# Nanobody swaps against a cyanobacterial HEPN domain protein

The target was a HEPN domain-containing protein from Cyanophyceae.

Target sequence: MNKEQHNLLEKASQSLNAAEYLFKGGYNDFAVARAYYTMFYLASAILATEDLRFSKHSAVISFFGKEIIKTGKVPLKFHQYLKKSHDLRNLGDYGMPDAISCEETQTQITNAWEFLKFTQDYLGLNNTE

Starting nanobody, numbered sequentially along the chain: QVQLQESGGGLVQPGGSLRLSCAASGSISSLLYMGWYRQAPGKQRELVAAIYSLGLTNYADSVKGRFTISRDNAKNTVYLQMNSLKPEDTAVYYCTALKTVYRGDYWGQGTQVTVSS

A model of the two together, with the target as the first chain:
């Protein structure tokens, strides 16, 4: 794992912790946004394995599906998680107040944790030997 | 270094209950989560339940409503209360913990749960 990927994992961890904090405070829209950023950073860390990096969110989402999922190395569900969380972030930013339920927010946070666990395995970060 | 010690496994009849415990020791400040995986013979390990640092929980669909994970921060111990046990729950149950995202999980040795008449 290189320094860029290390920093992306750090950002993902911080965003995920923030999402949980915001969720416990009742700020579903903000929590979902942080869950999305968690998954965005994780997808970026996986793409960096192929020496691919993008500043635009749409490019990360598109190339994650196109270059990573089609290889069969990453389950399709993580691309679906990334796309869904991006859509929910947009809903939270531009939709009516309280458009995102507590149940949906919890789902996004647990999906982000699952994505994190997969990314650790993908990058060979396993203490279980 | 994180050490995990499971206990509470055993033989139980269908419909019965067991409570698993996992005590964490070592460098255990700021664990990101603790949880339980299980592995039946010939199957891959699967997540059973996890409890994250701020108390949010996650459960496998197959155990929702029957199993409850909880944490005692004073004892650095997580518990898995397993109710309405089925033969399909027969497996070795492993406690896990994550300390930092740059490393993988720590794992206990596992405890056998057998559900049989």
């Amino acid at each position: 794992m290189n320094k860029e990927q290390h920093n992306l994992l750090e950002k993902a961890s911080q965003s995920l912790n923030a999402a949980e904090y915001l969720f416990k405070g009742g700020y579903n829209d903000f929590a979902v946004a942080r869950a999305y950023y968690t998954m965005f950073y994780l997808a970026s860390a996986i793409l960096a394995t192929e020496d691919l990096r993008f500043s635009k969110h749409s490019a990360v989402i598109s190339f994650f599906g196109k270059e990573i999922i089609k290889t069969g190395k990453v389950p399709l569900k993580f691309h679906q998680y990334l796309k869904k969380s991006h859509d929910l972030r947009n809903l939270g930013d531009y939709g009516m107040p309280d458009a995102i339920s507590c149940e949906e927010t919890q789902t996004q946070i647990t999906n982000a944790w699952e994505f994190l666990k997969f990314t650790q395995d993908y990058l060979g970060l396993n203490n279980t030997e | 270094q994180v050490q995990l010690q499971e206990s509470g496994g055993g033989l139980v009849q269908p419909g019965g209950s067991l409570r698993l415990s996992c005590a964490a020791s070592g460098s255990i400040s700021s664990l990101l989560y603790m949880g339980w995986y299980r592995q039946a013979p010939g199957k891959q390990r699967e997540l059973v339940a996890a409890i994250y640092s701020l108390g949010l929980t996650n459960y496998a669909d197959s155990v929702k409503g029957r199993f409850t994970i909880s944490r005692d921060n004073a004892k650095n111990t997580v518990y898995l209360q397993m109710n309405s046990l089925k033969p399909e729950d027969t497996a070795v149950y492993y406690c896990t913990a994550l300390k930092t995202v740059y490393r993988g999980d720590y794992w206990g040795q596992g405890t056998q749960v057998t559900v049989s008449s």

The structures and effects below all came from computer modelling, so they are predictions that no measurement has verified.

## D105P

D105, in the nanobody's CDR3, formed a salt bridge with target K117. Taken on its own, swapping it for proline appeared to disfavor predicted binding. The variant could not be placed on the target with confidence. Proline has no charge to offer a lysine and also restricts the backbone, so either effect may have been responsible. The starting sequence remained the working design.

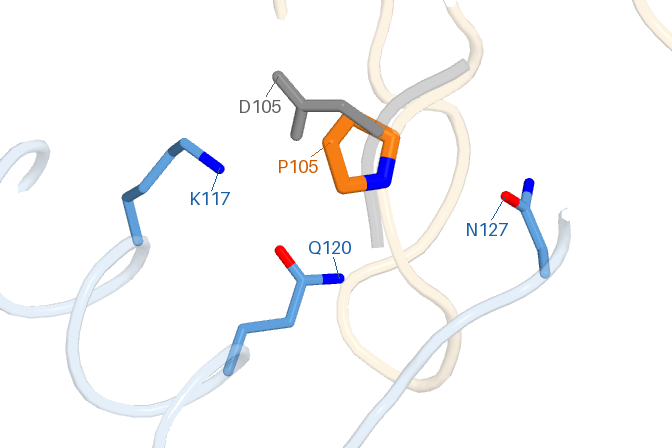
D105P near target K117, Q120 and N127, with the old side chain in gray, the new one in orange and target residues in blue. Only one of the repeated predictions is pictured each time, with dashes for its possible hydrogen bonds; the text counts only contacts that most of the models share.

## L32Y and V101P

L32 in CDR1 only grazed target S13 and W113. V101 in CDR3 lay against target L9, S13 and L116, and its backbone hydrogen-bonded to Q120. Owing to the two swaps, the modelled complex weakened, and they were dropped.

No reliable pose emerged. Proline could have distorted the backbone that met Q120, or tyrosine could have been too bulky at 32, but this design could not separate the two.

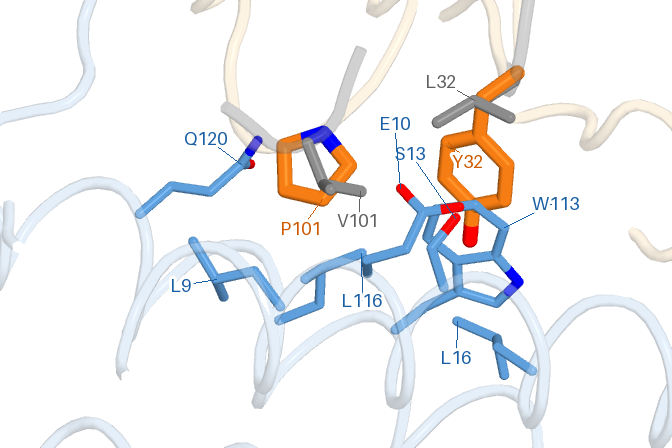
L32Y and V101P, overlaid on the earlier design's pose, near target L9, S13, W113, L116 and Q120.

## L54S

L54 in CDR2 rested on target E20 and Y21, with a backbone hydrogen bond to K24. With the serine mutant, predicted binding was diminished. Its placement was again uncertain. Serine is small and polar, and probably could not cover the tyrosine ring and the carbon stem of the glutamate as leucine had. Leucine stayed.

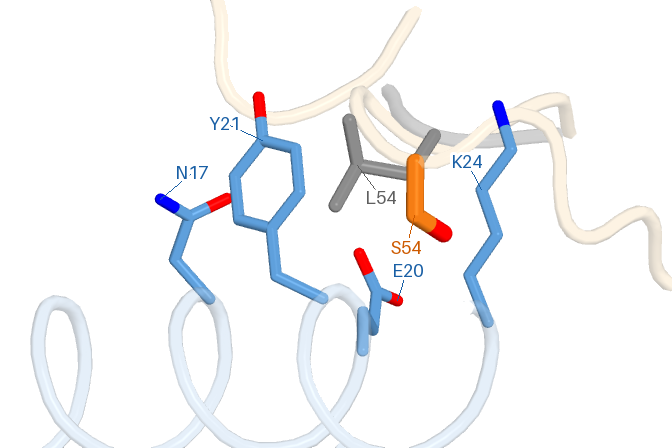
L54S beside target N17, E20, Y21 and K24.

## Y102W and R103E

In CDR3, Y102 sat against target M1, H6 and E10, while R103 hydrogen-bonded to Q120 through its backbone. The prediction for this pair of swaps was a probable impairment, so neither was kept.

There was no trustworthy pose to inspect. Tryptophan added bulk and glutamate reversed a charge, and either might have unsettled the loop.

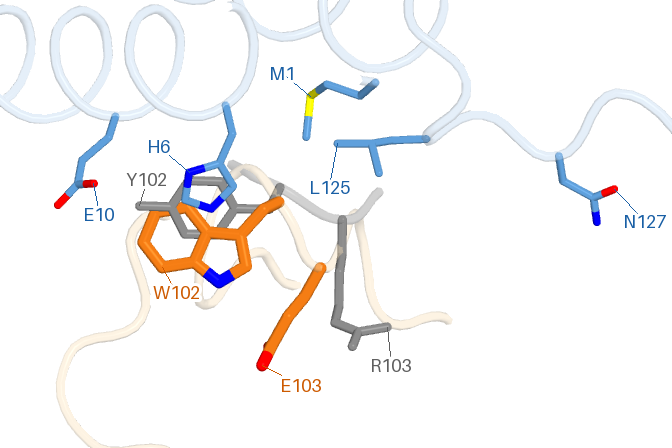
Y102W and R103E with target M1, H6, E10, L125 and N127.

## Y102F

This swap removed just the hydroxyl from the CDR3 ring that touched target M1, H6 and E10. Taken on its own, Y102F appeared to favor binding strongly in the model.

F102 kept those neighbors and also reached target L9. The tyrosine had shown no hydrogen bond to the target, so its hydroxyl may have been a polar burden that kept the ring from settling against the leucine. This became the working design.

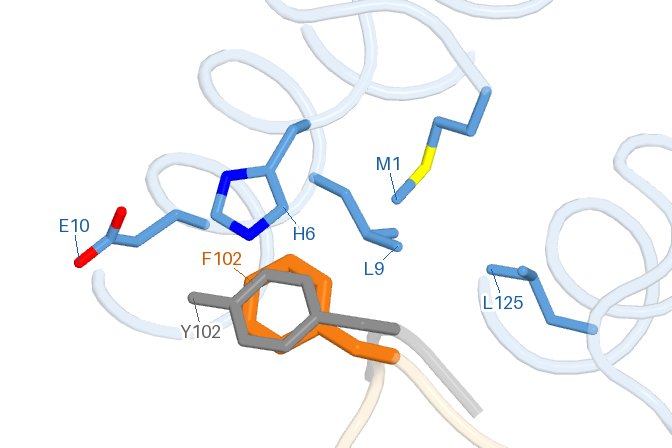
Y102F among target M1, H6, L9, E10 and L125.

## L32A and L54F

L32 was just brushing target W113, and L54 still had its contacts with E20, Y21 and K24. Owing to these swaps together, the predicted complex weakened sharply.

A32 remained at the edge of W113. F54 lay on E20 and Y21 without the backbone bond to K24, and nanobody L98 gained a contact with W113. These modest shifts did not readily explain so large a drop, and neither swap could be singled out. The working design was unchanged.

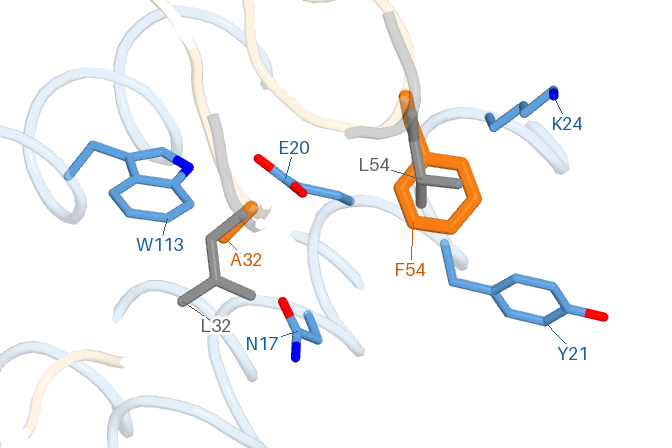
L32A and L54F with target N17, E20, Y21, K24 and W113.

## L32I

Here the CDR1 leucine that skimmed target W113 was swapped for its isomer. The mutant's predicted binding was greatly diminished, and leucine was retained.

I32 actually made fuller contact with W113, so the contacts did not account for the loss. Isoleucine branches closer to the backbone, which might have altered the shape of CDR1.

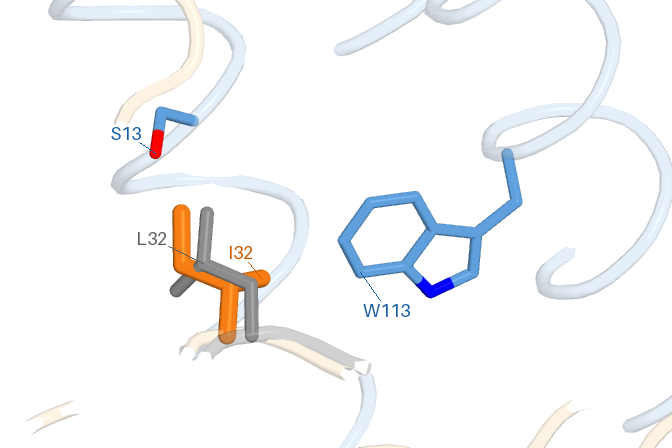
L32I near target S13 and W113.

## T100S

T100 in CDR3 made only glancing contact with target Q120. The model called T100S a probable wash. Serine was equally peripheral, which suggested that threonine's methyl group did little at the interface. The working design kept T100 at this point.

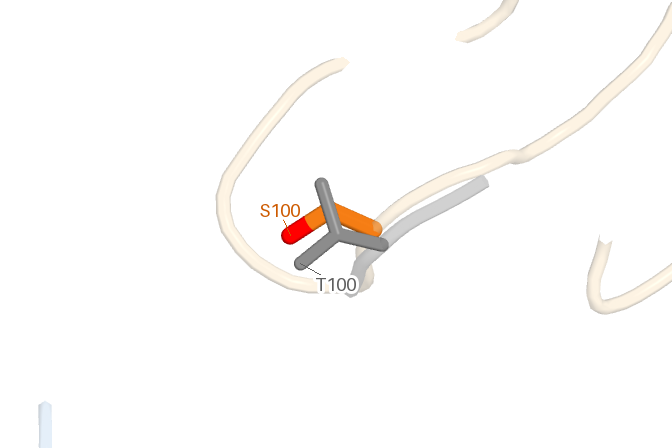
Close-up of T100S, with no target residue near enough to be drawn.

## S53R and T100S

S53 in CDR2 scarcely reached target E20, and T100 was again on the fringe of Q120. Taken together, these swaps appeared to favor predicted binding.

R53 hydrogen-bonded to target N17 and Y21, while S100 stayed marginal. Nanobody L32 and L98 also settled onto W113. Since T100S alone had been neutral, arginine was the likelier cause, its long side chain reaching polar groups that serine could not. Both swaps entered the working design.

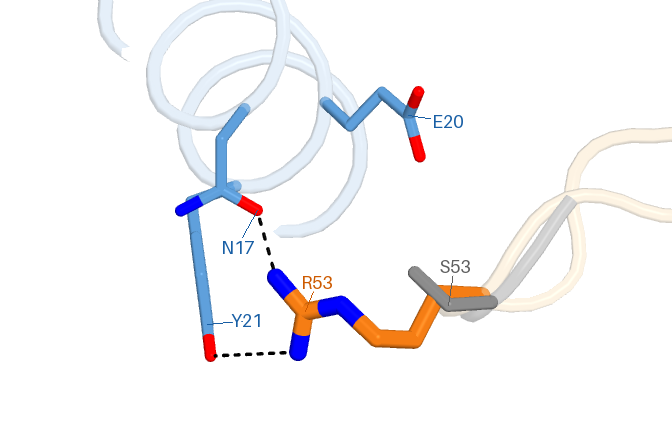
S53R beside target N17, E20 and Y21.

## L54F

L54, now next to R53, lay on target E20 and Y21. Owing to its swap to phenylalanine, the modelled complex strengthened.

F54 extended the contact to target N17, and nanobody Y52 regained its contact with E20. A broad, flat ring probably covered this helix face better than leucine did. The earlier drop with L32A and L54F might therefore have come from the alanine, although that design also lacked R53 and S100. F54 was carried forward.

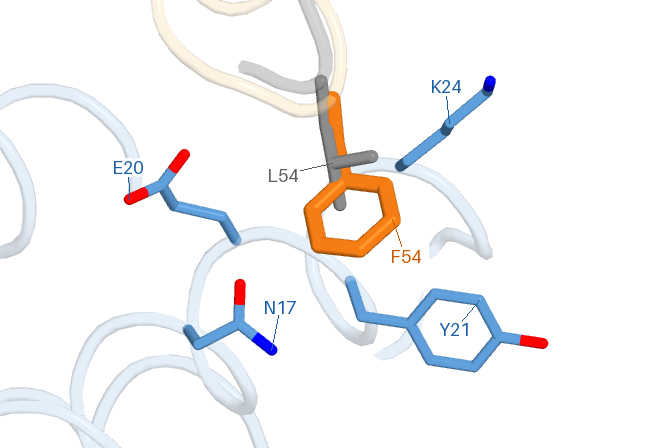
L54F with target N17, E20, Y21 and K24.

## L98Y

L98 in CDR3 leaned on target W113. In the tyrosine mutant, predicted binding was diminished.

Y98 touched W113, L116, K117 and Q120, and hydrogen-bonded to Q120. However, nanobody R103 lost its backbone bond to Q120, and V101 left target S13 while gaining contact with Q120. The larger ring seemed to win its contacts by displacing the rest of the loop. The working design kept leucine.

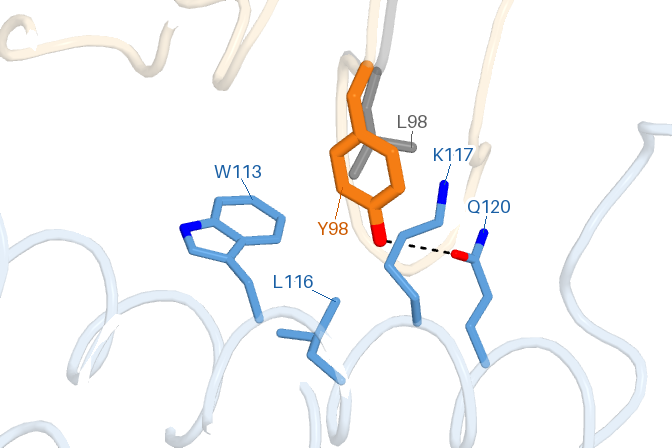
L98Y against target W113, L116, K117 and Q120.

## F54Y

This swap added a hydroxyl to the CDR2 ring covering target N17, E20 and Y21. The predicted effect was a probable impairment, and a large one.

Y54 turned up on a different patch, against target I61, K83, H86 and D87, with a backbone hydrogen bond to D87. The hydroxyl may have fitted poorly at the original site, though the relocation was weak evidence for a real alternative binding mode. Phenylalanine stayed.

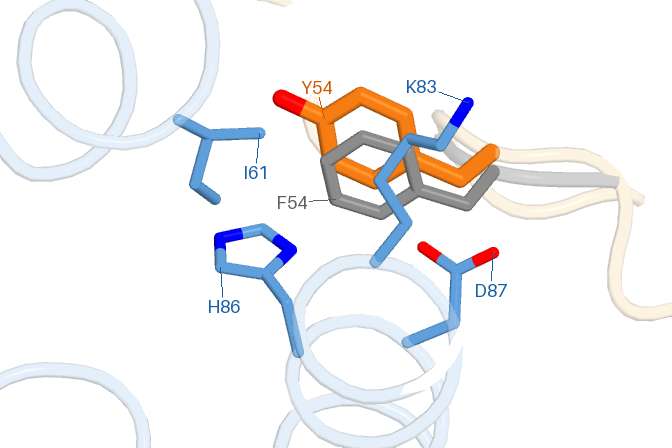
F54Y with target I61, K83, H86 and D87, the old binder superimposed on the new pose.

## Y52N

Y52 in CDR2 spanned target E20 and W113. Taken on its own, Y52N appeared to disfavor binding heavily in the model, and it was not adopted.

N52 hydrogen-bonded to E20 but no longer touched W113. Nanobody L32 also came off W113, and T57 lost its backbone bond to target Q106. The ring had probably braced this region across the target's helices, a job that a small amide could not do.

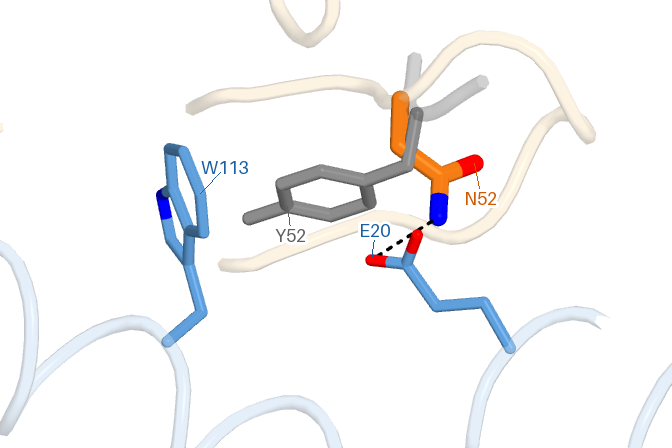
Y52N with target E20 and W113.

## L98A

This design trimmed the CDR3 leucine resting on target W113 to alanine. Owing to that swap, the predicted complex weakened greatly, and no dependable pose was found.

Alanine likely left a gap beside the tryptophan or removed support for the loop. Together with L98Y, this suggested that the position suited a medium-sized hydrophobic side chain. L98 remained.

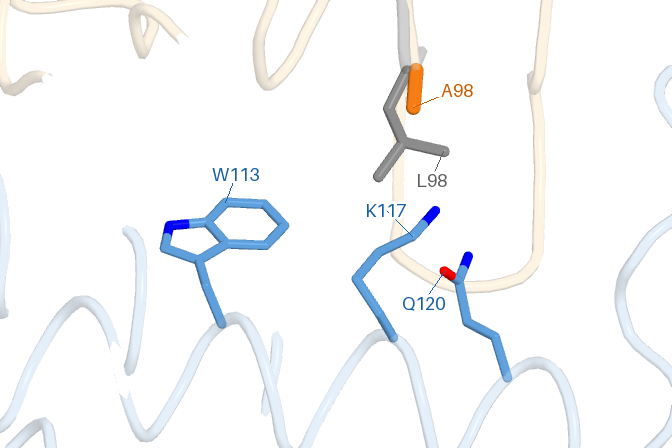
L98A, placed on the earlier design's pose, near target W113, K117 and Q120.

## F102N and G104Y

In CDR3, F102 nestled against target M1, H6, L9 and E10, and G104 shared a backbone-to-backbone hydrogen bond with target L125. The double mutant's predicted binding was sharply diminished.

N102 contacted only H6, hydrogen-bonding to its side chain and backbone. Y104 lay on target N126 without the L125 bond. Nanobody positions 54 to 56 gained backbone bonds to E20, but Y52 lost its contact there and R103 lost its bond to Q120. Removing the ring or replacing the flexible glycine could each have caused the drop. Neither swap was kept.

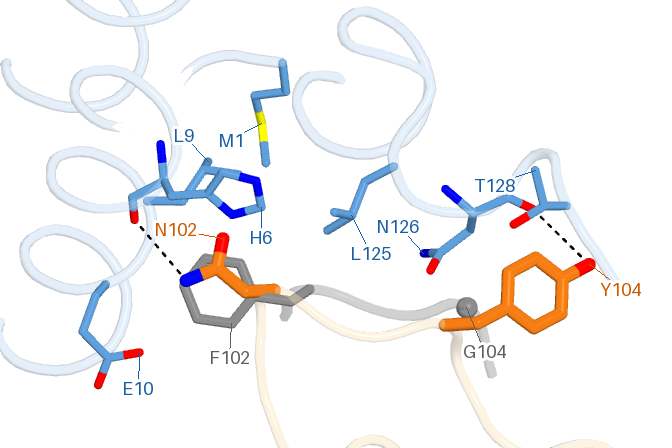
F102N and G104Y with target M1, H6, L9, E10, L125 and N126.

## The final design

The best design carried S53R, L54F, T100S and Y102F. It was predicted to bind far better than the start, with a confidently modelled interface.

Final sequence: QVQLQESGGGLVQPGGSLRLSCAASGSISSLLYMGWYRQAPGKQRELVAAIYRFGLTNYADSVKGRFTISRDNAKNTVYLQMNSLKPEDTAVYYCTALKSVFRGDYWGQGTQVTVSS

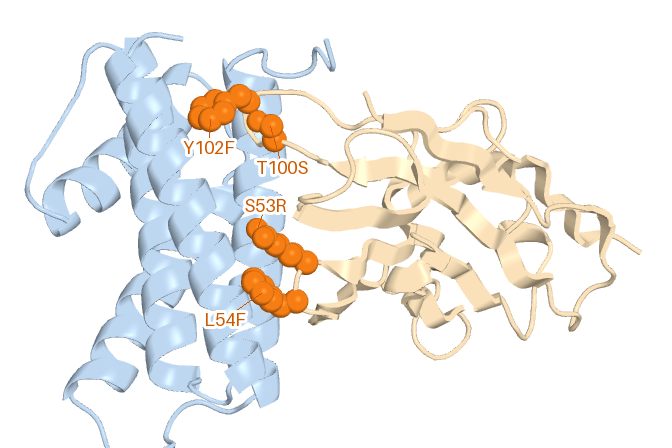
The whole final complex, with the target in pale blue, the binder in pale orange and side chains that differ from the start as orange spheres.

## What the predictions favored for this target

The predictions favored nonpolar rings at two nanobody positions: F102 against target M1, H6, L9 and E10, and F54 against N17, E20 and Y21. Tyrosine did much worse at both. Around target W113, they favored an aromatic at 52 and leucines at 32 and 98. Arginine appeared helpful at 53, although its hydrogen bonds were not evident in the final model, and position 100 accepted serine or threonine.

Target K117 paired with the nanobody's acidic D105 and with Y33. V101 and L56 supplied hydrophobic contact, N58 touched target T110, and the nanobody backbone bonded to Q106, Q120 and L125. Of these nanobody residues, only D105 was swapped in isolation.

The predictions argued against proline at 105, isoleucine at 32, small side chains at 52, 54 or 98, and tyrosine at 98. New contacts or hydrogen bonds did not pay off where they came at the expense of ring packing or the CDR3 backbone bonds.